Side-chain changes in a nanobody designed against a bacterial metallothionein repressor

The target was a bacterial metallothionein repressor, with the sequence: MTDHSGKILNQAKAQRMAEFFGVLGDANRWRILSALATGEMRVGELAAAVEMSESAVSHQLRTLRTARLVSYRKEGRNVIYRLKDHHILNLYRDASEHLDEPEDGHTH

The starting nanobody, numbered sequentially along its chain like the target, was: QVKLEESGGGSVQTGGSLRLTCAASGRRFIHYAMGWFRQAPGKEREFVSGINGIPGRTGYADSVKGRFTISRDNAKNTVDLQMNSLKPEDTAIYYCAAIWGGYDPDDESKYEYWGQGTQVTVSS

Modelled complex:
Amino acid sequence: MTDHSGKILNQAKAQRMAEFFGVLGDANRWRILSALATGEMRVGELAAAVEMSESAVSHQLRTLRTARLVSYRKEGRNVIYRLKDHHILNLYRDASEHLDEPEDGHTH
Amino acid sequence: QVKLEESGGGSVQTGGSLRLTCAASGRRFIHYAMGWFRQAPGKEREFVSGINGIPGRTGYADSVKGRFTISRDNAKNTVDLQMNSLKPEDTAIYYCAAIWGGYDPDDESKYEYWGQGTQVTVSS
Repeated sequence: MTDHSGKILNQAKAQRMAEFFGVLGDANRWRILSALATGEMRVGELAAAVEMSESAVSHQLRTLRTARLVSYRKEGRNVIYRLKDHHILNLYRDASEHLDEPEDGHTH
Repeated sequence: QVKLEESGGGSVQTGGSLRLTCAASGRRFIHYAMGWFRQAPGKEREFVSGINGIPGRTGYADSVKGRFTISRDNAKNTVDLQMNSLKPEDTAIYYCAAIWGGYDPDDESKYEYWGQGTQVTVSS
């Protein structure tokens, strides 16, 4: 079976896409991602930025990390989180820009 | 979509101070890391300092550490560079620049938007 560049997603790939965006269907996870889009952060800094407890943020980061939306590194005893890569950063950028566009049927 | 305008350049004597300001226009200022770069005559442009949006983490080139302080005001959409203990080697055109996401603040090639620059001249 030959896979052709540019063709419509097959059912398996479409299901993976749906599962990926299912993780993004959560307001608190988007708040965390948007904060990380401003720069990398420790859990405490992130919790302050999104006004959530550290335990709630840590729970959400586990889900986001499993979904490959965020990554972390260790810097001494600090764990520093960031968006996984530029694809995730640009996904947030594109979604944000789209949502900021006027939504009416009138010409602006 | 971001426009940047530097101000505050000028001439000072060695040991003096200047404060540069970069005014940014456009949406979502907190998502842009801001950087200052400088280019002396006959030299390549080099990183001076950078600051991310929140919590406002900063970075400095070794040559300016302890003398320069970067800060930002997200309510006013401005970034300042306080330059103290200036030396003739600091003479350059200083540029403000912005990058979405701010993970590589010292990599000039990643910056999308640039100001026109402001001249700083330090006389002996």

All structures and effects on binding described here came from computed models of the complex, and none was measured.

Round 1 tested G101D in the binder's CDR3, where Gly101 lay in light contact with the target's Ala37 and Leu89. Predicted affinity fell sharply relative to the starting design, and no reliable binding pose emerged. Aspartate probably brought unwanted bulk and charge next to two nonpolar residues.

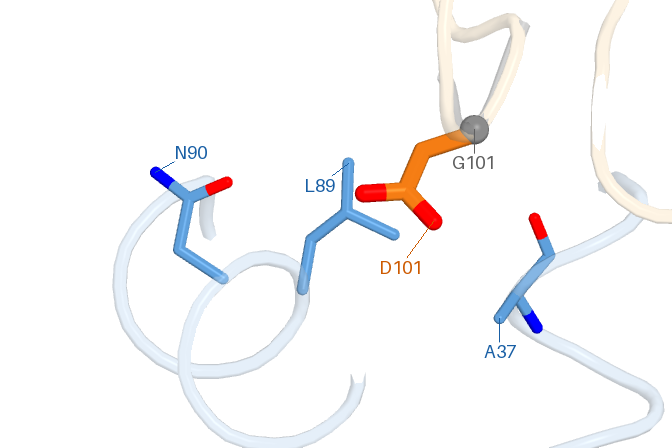
G101D overlaid on the earlier pose near the target's Ala37, Leu89 and Asn90, with the old side chain gray, the new one orange and target residues blue. These views use one predicted model apiece and draw its polar contacts as dashes; the text follows the consensus of the predictions, so the two can differ.

Round 2 combined N52E in CDR2 with Y103F in CDR3. The binder's Asn52 rested against the target's Gly39, while its Tyr103 hydrogen-bonded to the backbone of the target's Leu36 and Leu83 and packed against Gly39, Glu40, Arg82 and Leu83. The variant ranked far worse and could not be placed with confidence. Phenylalanine lacks tyrosine's hydrogen-bonding hydroxyl, and the new glutamate may have been repelled by the target's Glu40; either could have been responsible.

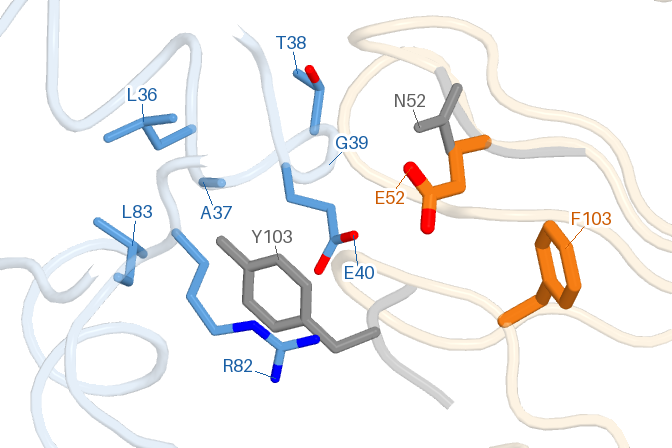
N52E and Y103F overlaid on the earlier pose near target residues Leu36 to Glu40, Arg82 and Leu83.

Round 3 paired H31V in CDR1 with N52R. The binder's His31 touched the target's Ser34, Thr38 and Tyr92, donating or accepting a hydrogen bond at Tyr92, and its Asn52 lay against the target's Gly39. Predicted affinity increased, and the variant became the running best, with both changes carried forward. The new Val31 packed against the target's Tyr92, while Arg52 kept the Gly39 contact and hydrogen-bonded to the backbone of the target's Thr38 and Glu40. Arginine's long reach and several donor groups plausibly suited these exposed backbone atoms, although neither change was tested alone.

Neighboring contacts also shifted. The binder's Gly102 gained a backbone-to-backbone hydrogen bond with the target's Ala37, and its Arg27 and Ile54 gained packing with the target's Asp100 and Thr38, respectively. The binder lost hydrogen bonds from Tyr32 to the target's Arg93 and from Gly53 to the target's Thr38, along with the packing of Tyr103 against the target's Glu40.

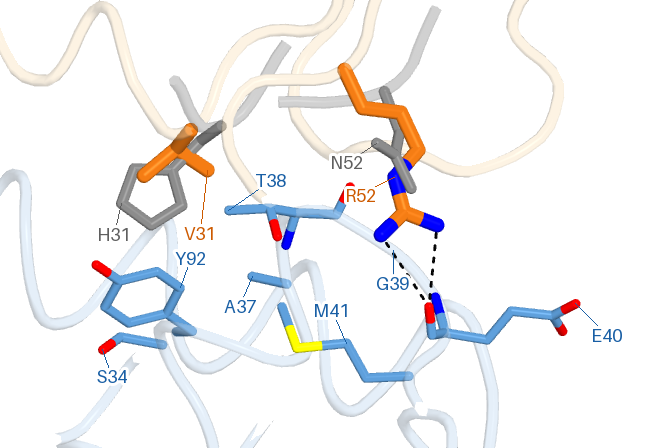
H31V and N52R with the target's Ser34, Ala37 to Met41, and Tyr92.

Round 4 introduced W100F and G101M in CDR3. The binder's Trp100 lay against the target's Leu89, Tyr92 and Arg93 and hydrogen-bonded to the Leu89 backbone; Gly101 grazed the target's Ala37 and Leu89. Predicted affinity dropped far below that of the running best, with no dependable pose. Phenylalanine offers a smaller ring without tryptophan's NH donor, and methionine may have crowded the adjacent position.

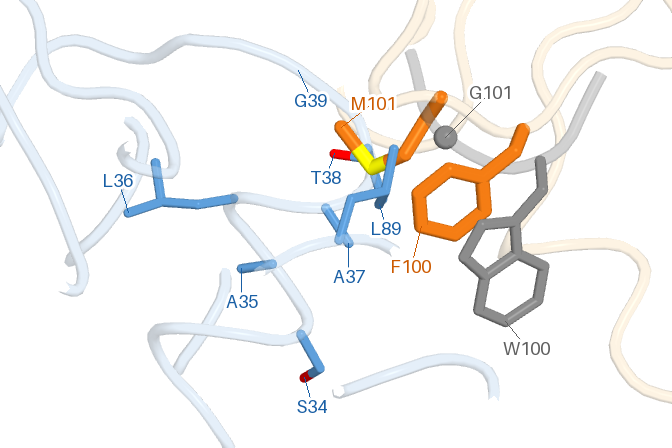
W100F and G101M overlaid on the earlier pose near target residues Ser34 to Gly39 and Leu89.

In round 5 the changes were R57M in CDR2 and Y113G in CDR3. The binder's Arg57 formed a salt bridge with the target's Glu45 and a hydrogen bond to the Glu40 backbone, despite sitting near the like-charged Arg42. The binder's Tyr113 only brushed the target's Arg93. This pair ranked much worse, and its placement was uncertain. Methionine could not replace the salt bridge, and glycine may also have loosened the base of CDR3.

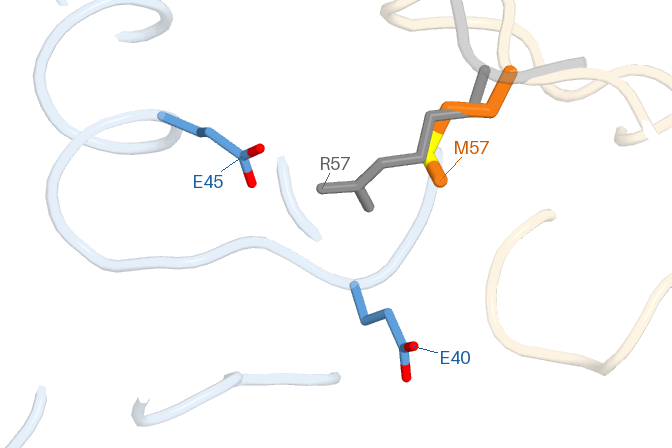
R57M with the target's Glu40 and Glu45.

Round 6 made the single change Y103I. The binder's Tyr103 was then hydrogen-bonded to the backbone of the target's Leu36 and Leu83 and packed against Ala37, Gly39 and Arg82. A large decrease in predicted affinity followed. Ile103 made no consistent contact with the target. The binder's Arg52 lost its bond to the target's Thr38 backbone, and its Arg57 traded a backbone bond for a salt bridge at the target's Glu40. A short, branched hydrocarbon apparently could neither fill the tyrosine's site nor satisfy its polar partners.

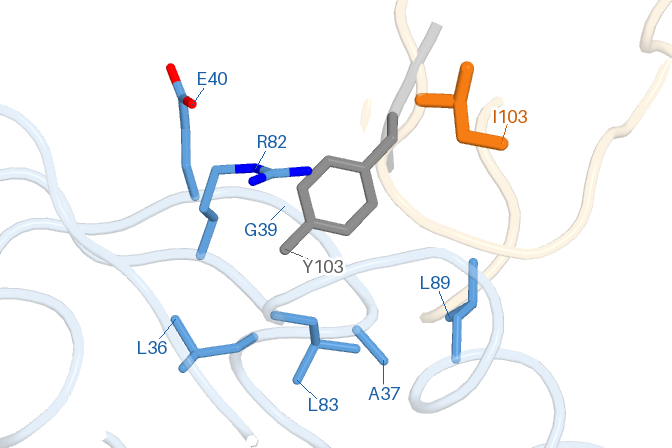
Y103I with the target's Leu36, Ala37, Gly39, Glu40, Arg82, Leu83 and Leu89.

Round 7 joined R27G in CDR1 to G102L in CDR3. The binder's Arg27 leaned on the target's Asp100, and its Gly102 shared a backbone hydrogen bond with the target's Ala37. Predicted affinity fell steeply, and the modelled pose was unreliable. A leucine side chain may have obstructed the close approach of the two backbones, while the other change removed a positive charge beside an acidic residue.

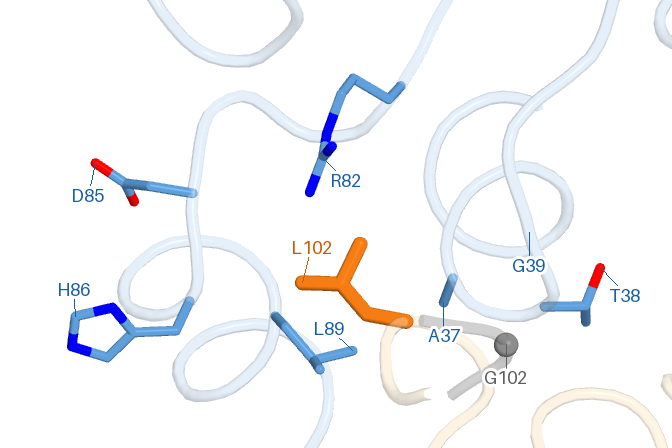
G102L with the target's Ala37 to Gly39, Arg82, Asp85, His86 and Leu89.

Round 8 examined I30S in CDR1 and D104T in CDR3. The binder's Ile30 and Asp104 made only marginal contact with the target's Thr38 and His86, respectively. The design ranked far below the running best and lacked a trustworthy pose. Such slight contacts did not explain the loss, though either residue may have helped shape its loop.

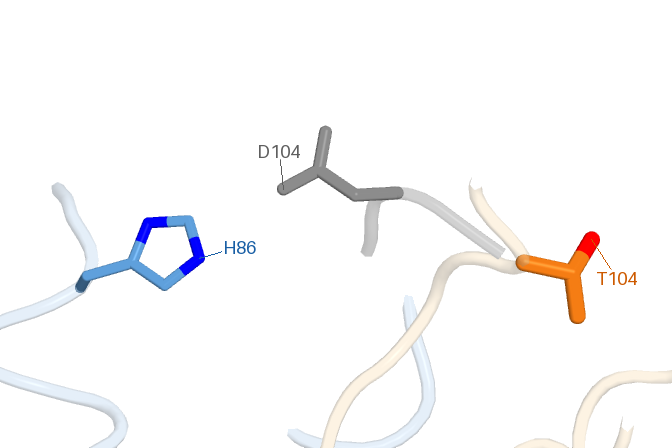
D104T overlaid on the earlier pose beside the target's His86.

Round 9 tested Y32F in CDR1 together with Y103R. The binder's Tyr32 skimmed the target's Arg93, and its Tyr103 held the backbone of the target's Leu36 and Leu83. Predicted affinity decreased greatly. Phe32 kept the faint contact, but Arg103 lost the tyrosine's bonds and packing and placed a positive charge near the target's Arg82. The binder's Ile30 gained packing on the target's Thr38, whereas its Val31 lost the target's Tyr92 and its Arg52 lost Thr38 and Gly39. Position 103 seemed the likelier cause, since isoleucine alone had also been costly there.

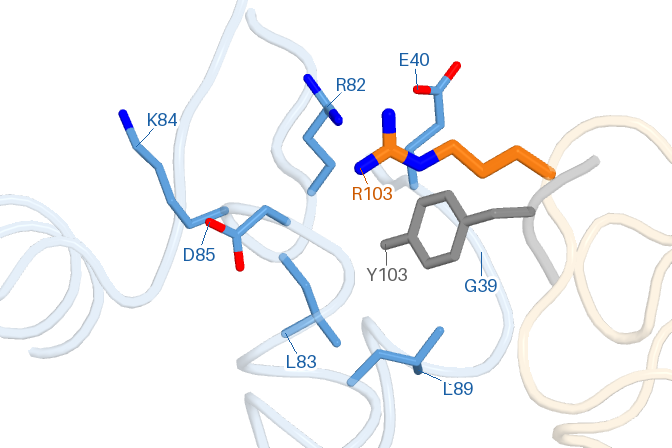
Y103R with the target's Gly39, Glu40, Arg82 to Asp85, and Leu89.

Round 10 combined the reversion R52N with G101L. The binder's Arg52 bonded to the backbone of the target's Thr38 and Glu40 and lay against Gly39, while its Gly101 sat lightly against the target's Ala37 and Leu89. The result ranked far worse, without a well-defined pose. Asparagine had allowed a pose in the starting design, so suspicion fell mainly on leucine crowding position 101, although losing the arginine's bonds may have contributed.

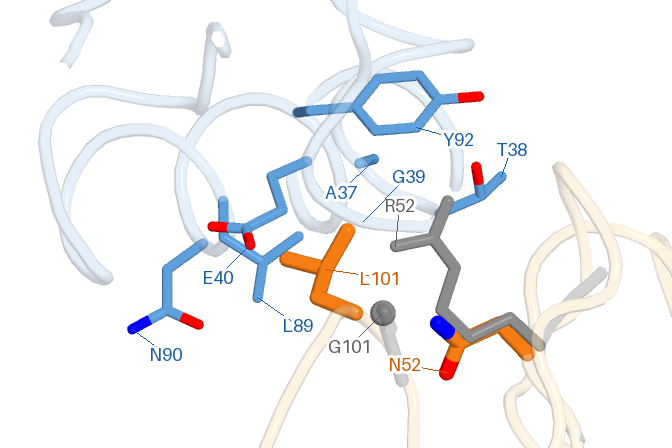
R52N and G101L overlaid on the earlier pose near the target's Ala37 to Glu40, Leu89, Asn90 and Tyr92.

Round 11 made two CDR1 changes, R28L and Y32F. The binder's Arg28 packed against the target's Ser96 and formed a salt bridge with its Asp100; the binder's Tyr32 had only a glancing contact with the target's Arg93. Predicted affinity was much lower, and no convincing pose was found. Phe32 had been compatible with a pose in round 9, which pointed tentatively to the loss of the salt bridge.

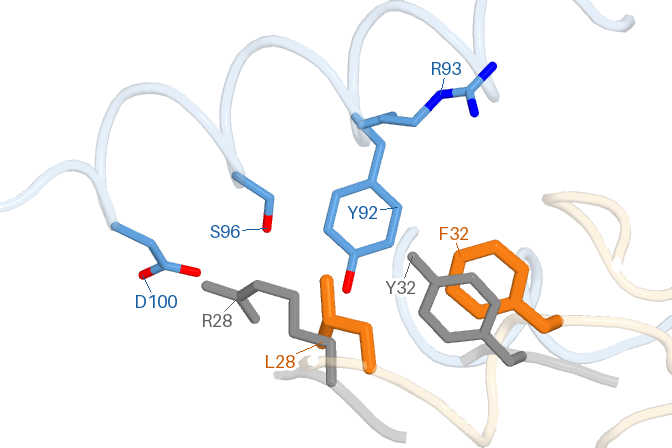
R28L and Y32F with the target's Tyr92, Arg93, Ser96 and Asp100.

Round 12 tested I54S alone in CDR2. The binder's Ile54 packed against the target's Thr38 and Met41 and hydrogen-bonded to Thr38 through its own backbone. The variant ranked much worse. Ser54 preserved both interactions with Thr38 but no longer reached Met41. The binder's Val31 also lost the target's Tyr92, and its Arg52 lost the target's Thr38 and Gly39. Because the backbone bond survived, the isoleucine's value probably lay in its nonpolar packing against methionine, which may have steadied the surrounding contacts.

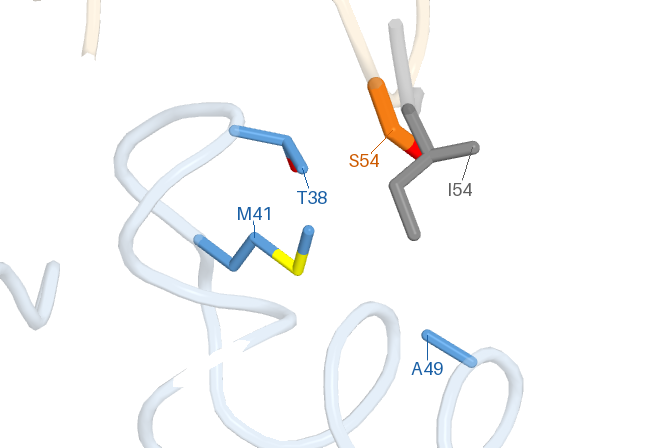
I54S with the target's Thr38, Met41 and Ala49.

Round 13 paired I54V with R57E. The binder's Ile54 covered the target's Thr38 and Met41, and its Arg57 was salt-bridged to the target's Glu45. Predicted affinity fell by a wide margin, leaving the pose in doubt. The charge reversal probably set glutamate against the target's Glu40 and Glu45, and the shorter valine may have covered Met41 less well.

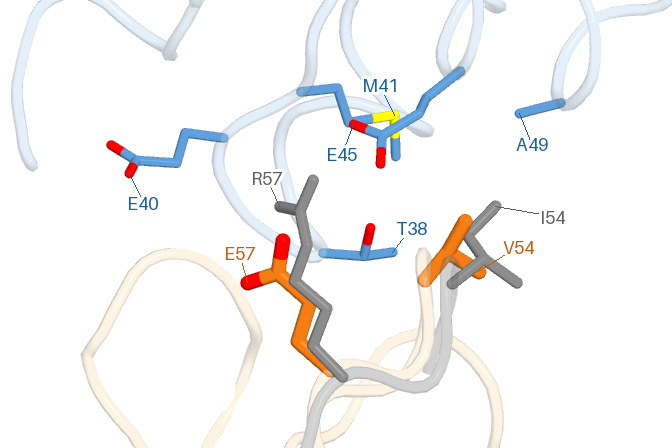
I54V and R57E overlaid on the earlier pose near the target's Thr38, Glu40, Met41, Glu45 and Ala49.

Round 14 brought together I54N and G102F, replacing the binder's isoleucine on the target's Thr38 and Met41 and its glycine bonded to the target's Ala37 backbone. The ranking was far worse, and the binder could not be positioned reliably. Asparagine made a nonpolar contact polar, as serine had, and an aromatic ring may have had no room at position 102.

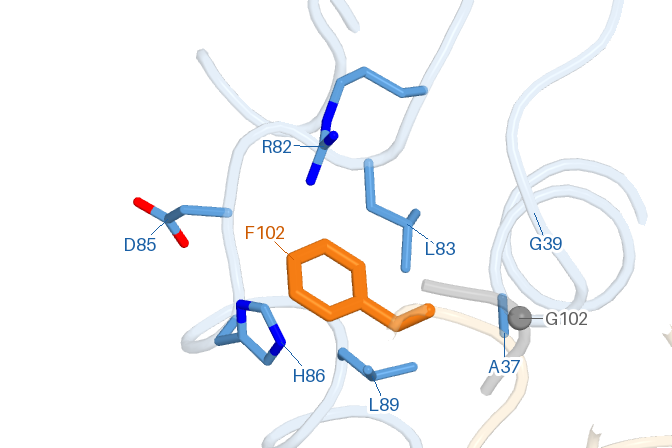
G102F overlaid on the earlier pose near the target's Ala37, Gly39, Arg82, Leu83, Asp85, His86 and Leu89.

Round 15 tested R28G with G102A. The binder's Arg28 engaged the target's Ser96 and Asp100, and its Gly102 bonded to the backbone of the target's Ala37. Predicted affinity decreased sharply, with no credible pose. Even a methyl group may have been too much at position 102, but the simultaneous removal of the salt bridge left that unresolved.

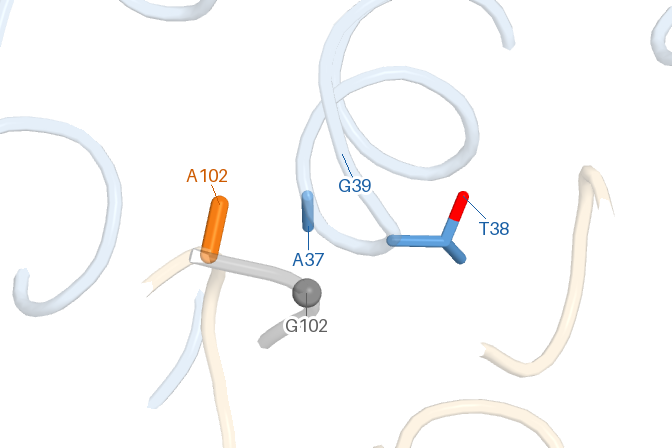
G102A overlaid on the earlier pose near the target's Ala37, Thr38 and Gly39.

Round 16 made the single change P105Y in CDR3, where the binder's Pro105 had no persistent contact with the target. Predicted affinity rose, and this variant became the running best, carrying Tyr105 forward alongside Val31 and Arg52. Tyr105 made no lasting target contact either, but the binder's Tyr103 regained its packing against the target's Glu40. The benefit was presumably indirect: removing proline's backbone constraint, or adding an aromatic ring, may have helped the loop seat Tyr103.

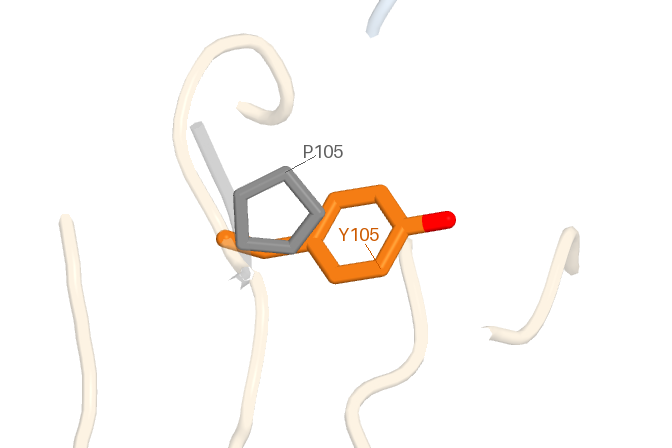
P105Y, with no target residue close enough to be drawn.

Round 17 tested G101S, at the binder glycine that just touched the target's Ala37 and Leu89. The variant ranked far below the new running best and had no secure pose. Small polar, acidic and nonpolar replacements had now all accompanied large losses here. This suggested that the site left no room for a side chain, or that the loop needed a backbone conformation favored by glycine.

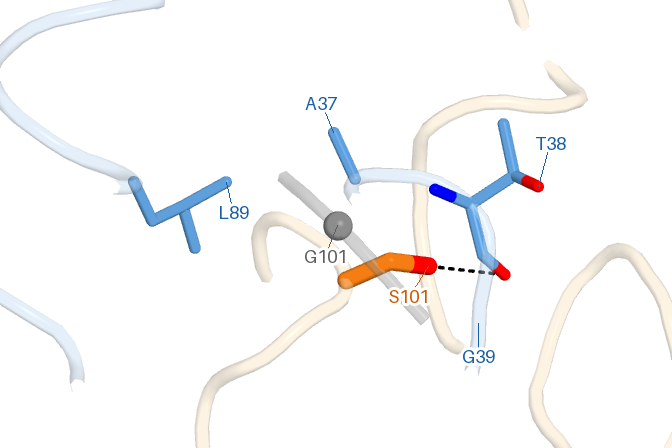
G101S with the target's Ala37, Thr38, Gly39 and Leu89.

Round 18 combined R28Y with P55H in CDR2. The binder's Arg28 touched the target's Ser96 and paired with its Asp100, while the binder's Pro55 rested on the target's Met41. A steep fall in predicted affinity resulted, and the pose was unresolved. Tyrosine, like leucine and glycine, could not supply the salt bridge, and histidine may have disturbed the CDR2 turn over Met41.

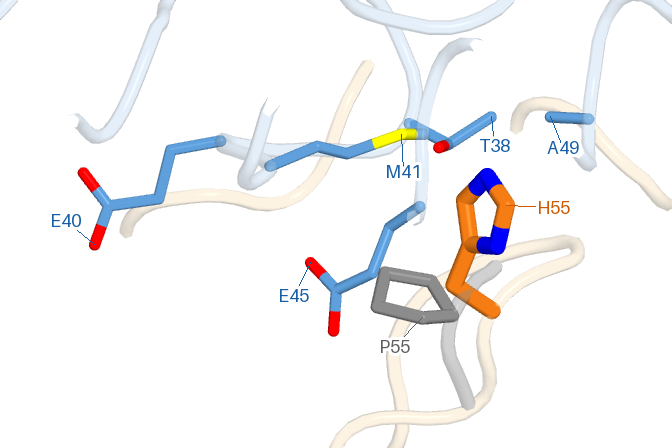
P55H overlaid on the earlier pose near the target's Thr38, Glu40, Met41, Glu45 and Ala49.

Round 19 introduced V31L and G102I. The binder's Val31 now packed against the target's Ala37 and Tyr92, and its Gly102 retained the backbone bond to Ala37. The design ranked much worse, with no reliable placement. Both changes added bulk near Ala37, and crowding at position 102 would fit every replacement tried there, though none was tested alone.

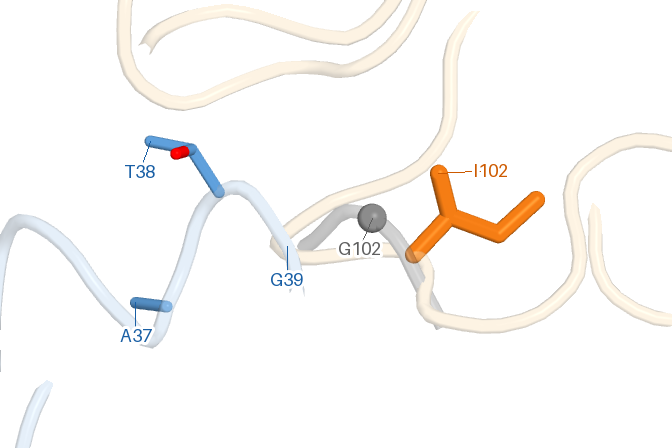
G102I with the target's Ala37, Thr38 and Gly39.

The best design overall came from round 16 and carried H31V, N52R and P105Y. It ranked far better than the start and had a confidently predicted interface. Its sequence was: QVKLEESGGGSVQTGGSLRLTCAASGRRFIVYAMGWFRQAPGKEREFVSGIRGIPGRTGYADSVKGRFTISRDNAKNTVDLQMNSLKPEDTAIYYCAAIWGGYDYDDESKYEYWGQGTQVTVSS

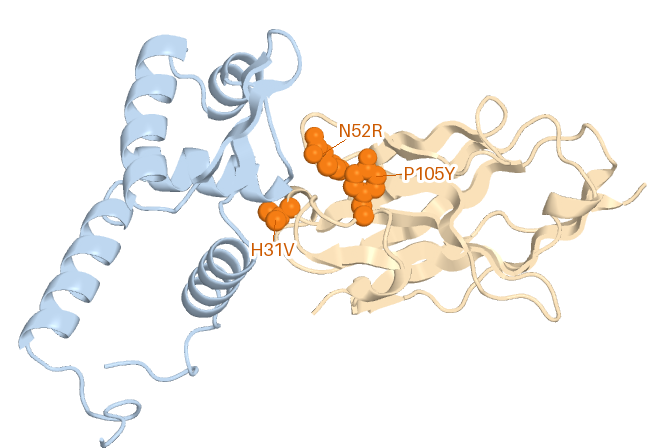
The final complex, with the target pale blue, the binder pale orange and side chains that differ from the start as orange spheres.

The predictions favored a binder that read the target's exposed backbone around Leu36 to Glu40 and covered the nonpolar surfaces on either side. Single changes gave the clearest evidence for three binder positions: tyrosine at 103 to bond to the backbone of the target's Leu36 and Leu83, glycine at 101 beside the target's Ala37 and Leu89, and a nonpolar isoleucine at 54 on the target's Thr38 and Met41. Tyrosine was also preferred to proline at binder position 105, apparently for its effect on the loop.

Paired changes and modelled contacts gave weaker support to the rest. They favored the binder's Gly102 against the target's Ala37, Trp100 against the target's Leu89, Tyr92 and Arg93, a compact Val31 on the target's Tyr92, and Pro55 on the target's Met41. Arginines suited the edges, with binder positions 27 and 28 pairing with the target's Asp100, 52 with its Glu40 backbone and 57 with its Glu45. The binder's Asp104 bonded to the target's His86, and its Glu112 and Tyr113 to the target's Arg93. The predictions disfavored side chains at binder positions 101 and 102, small or polar residues at 54, acidic residues at 52 or 57, removal of the arginine salt bridges, and any tested replacement of Tyr103.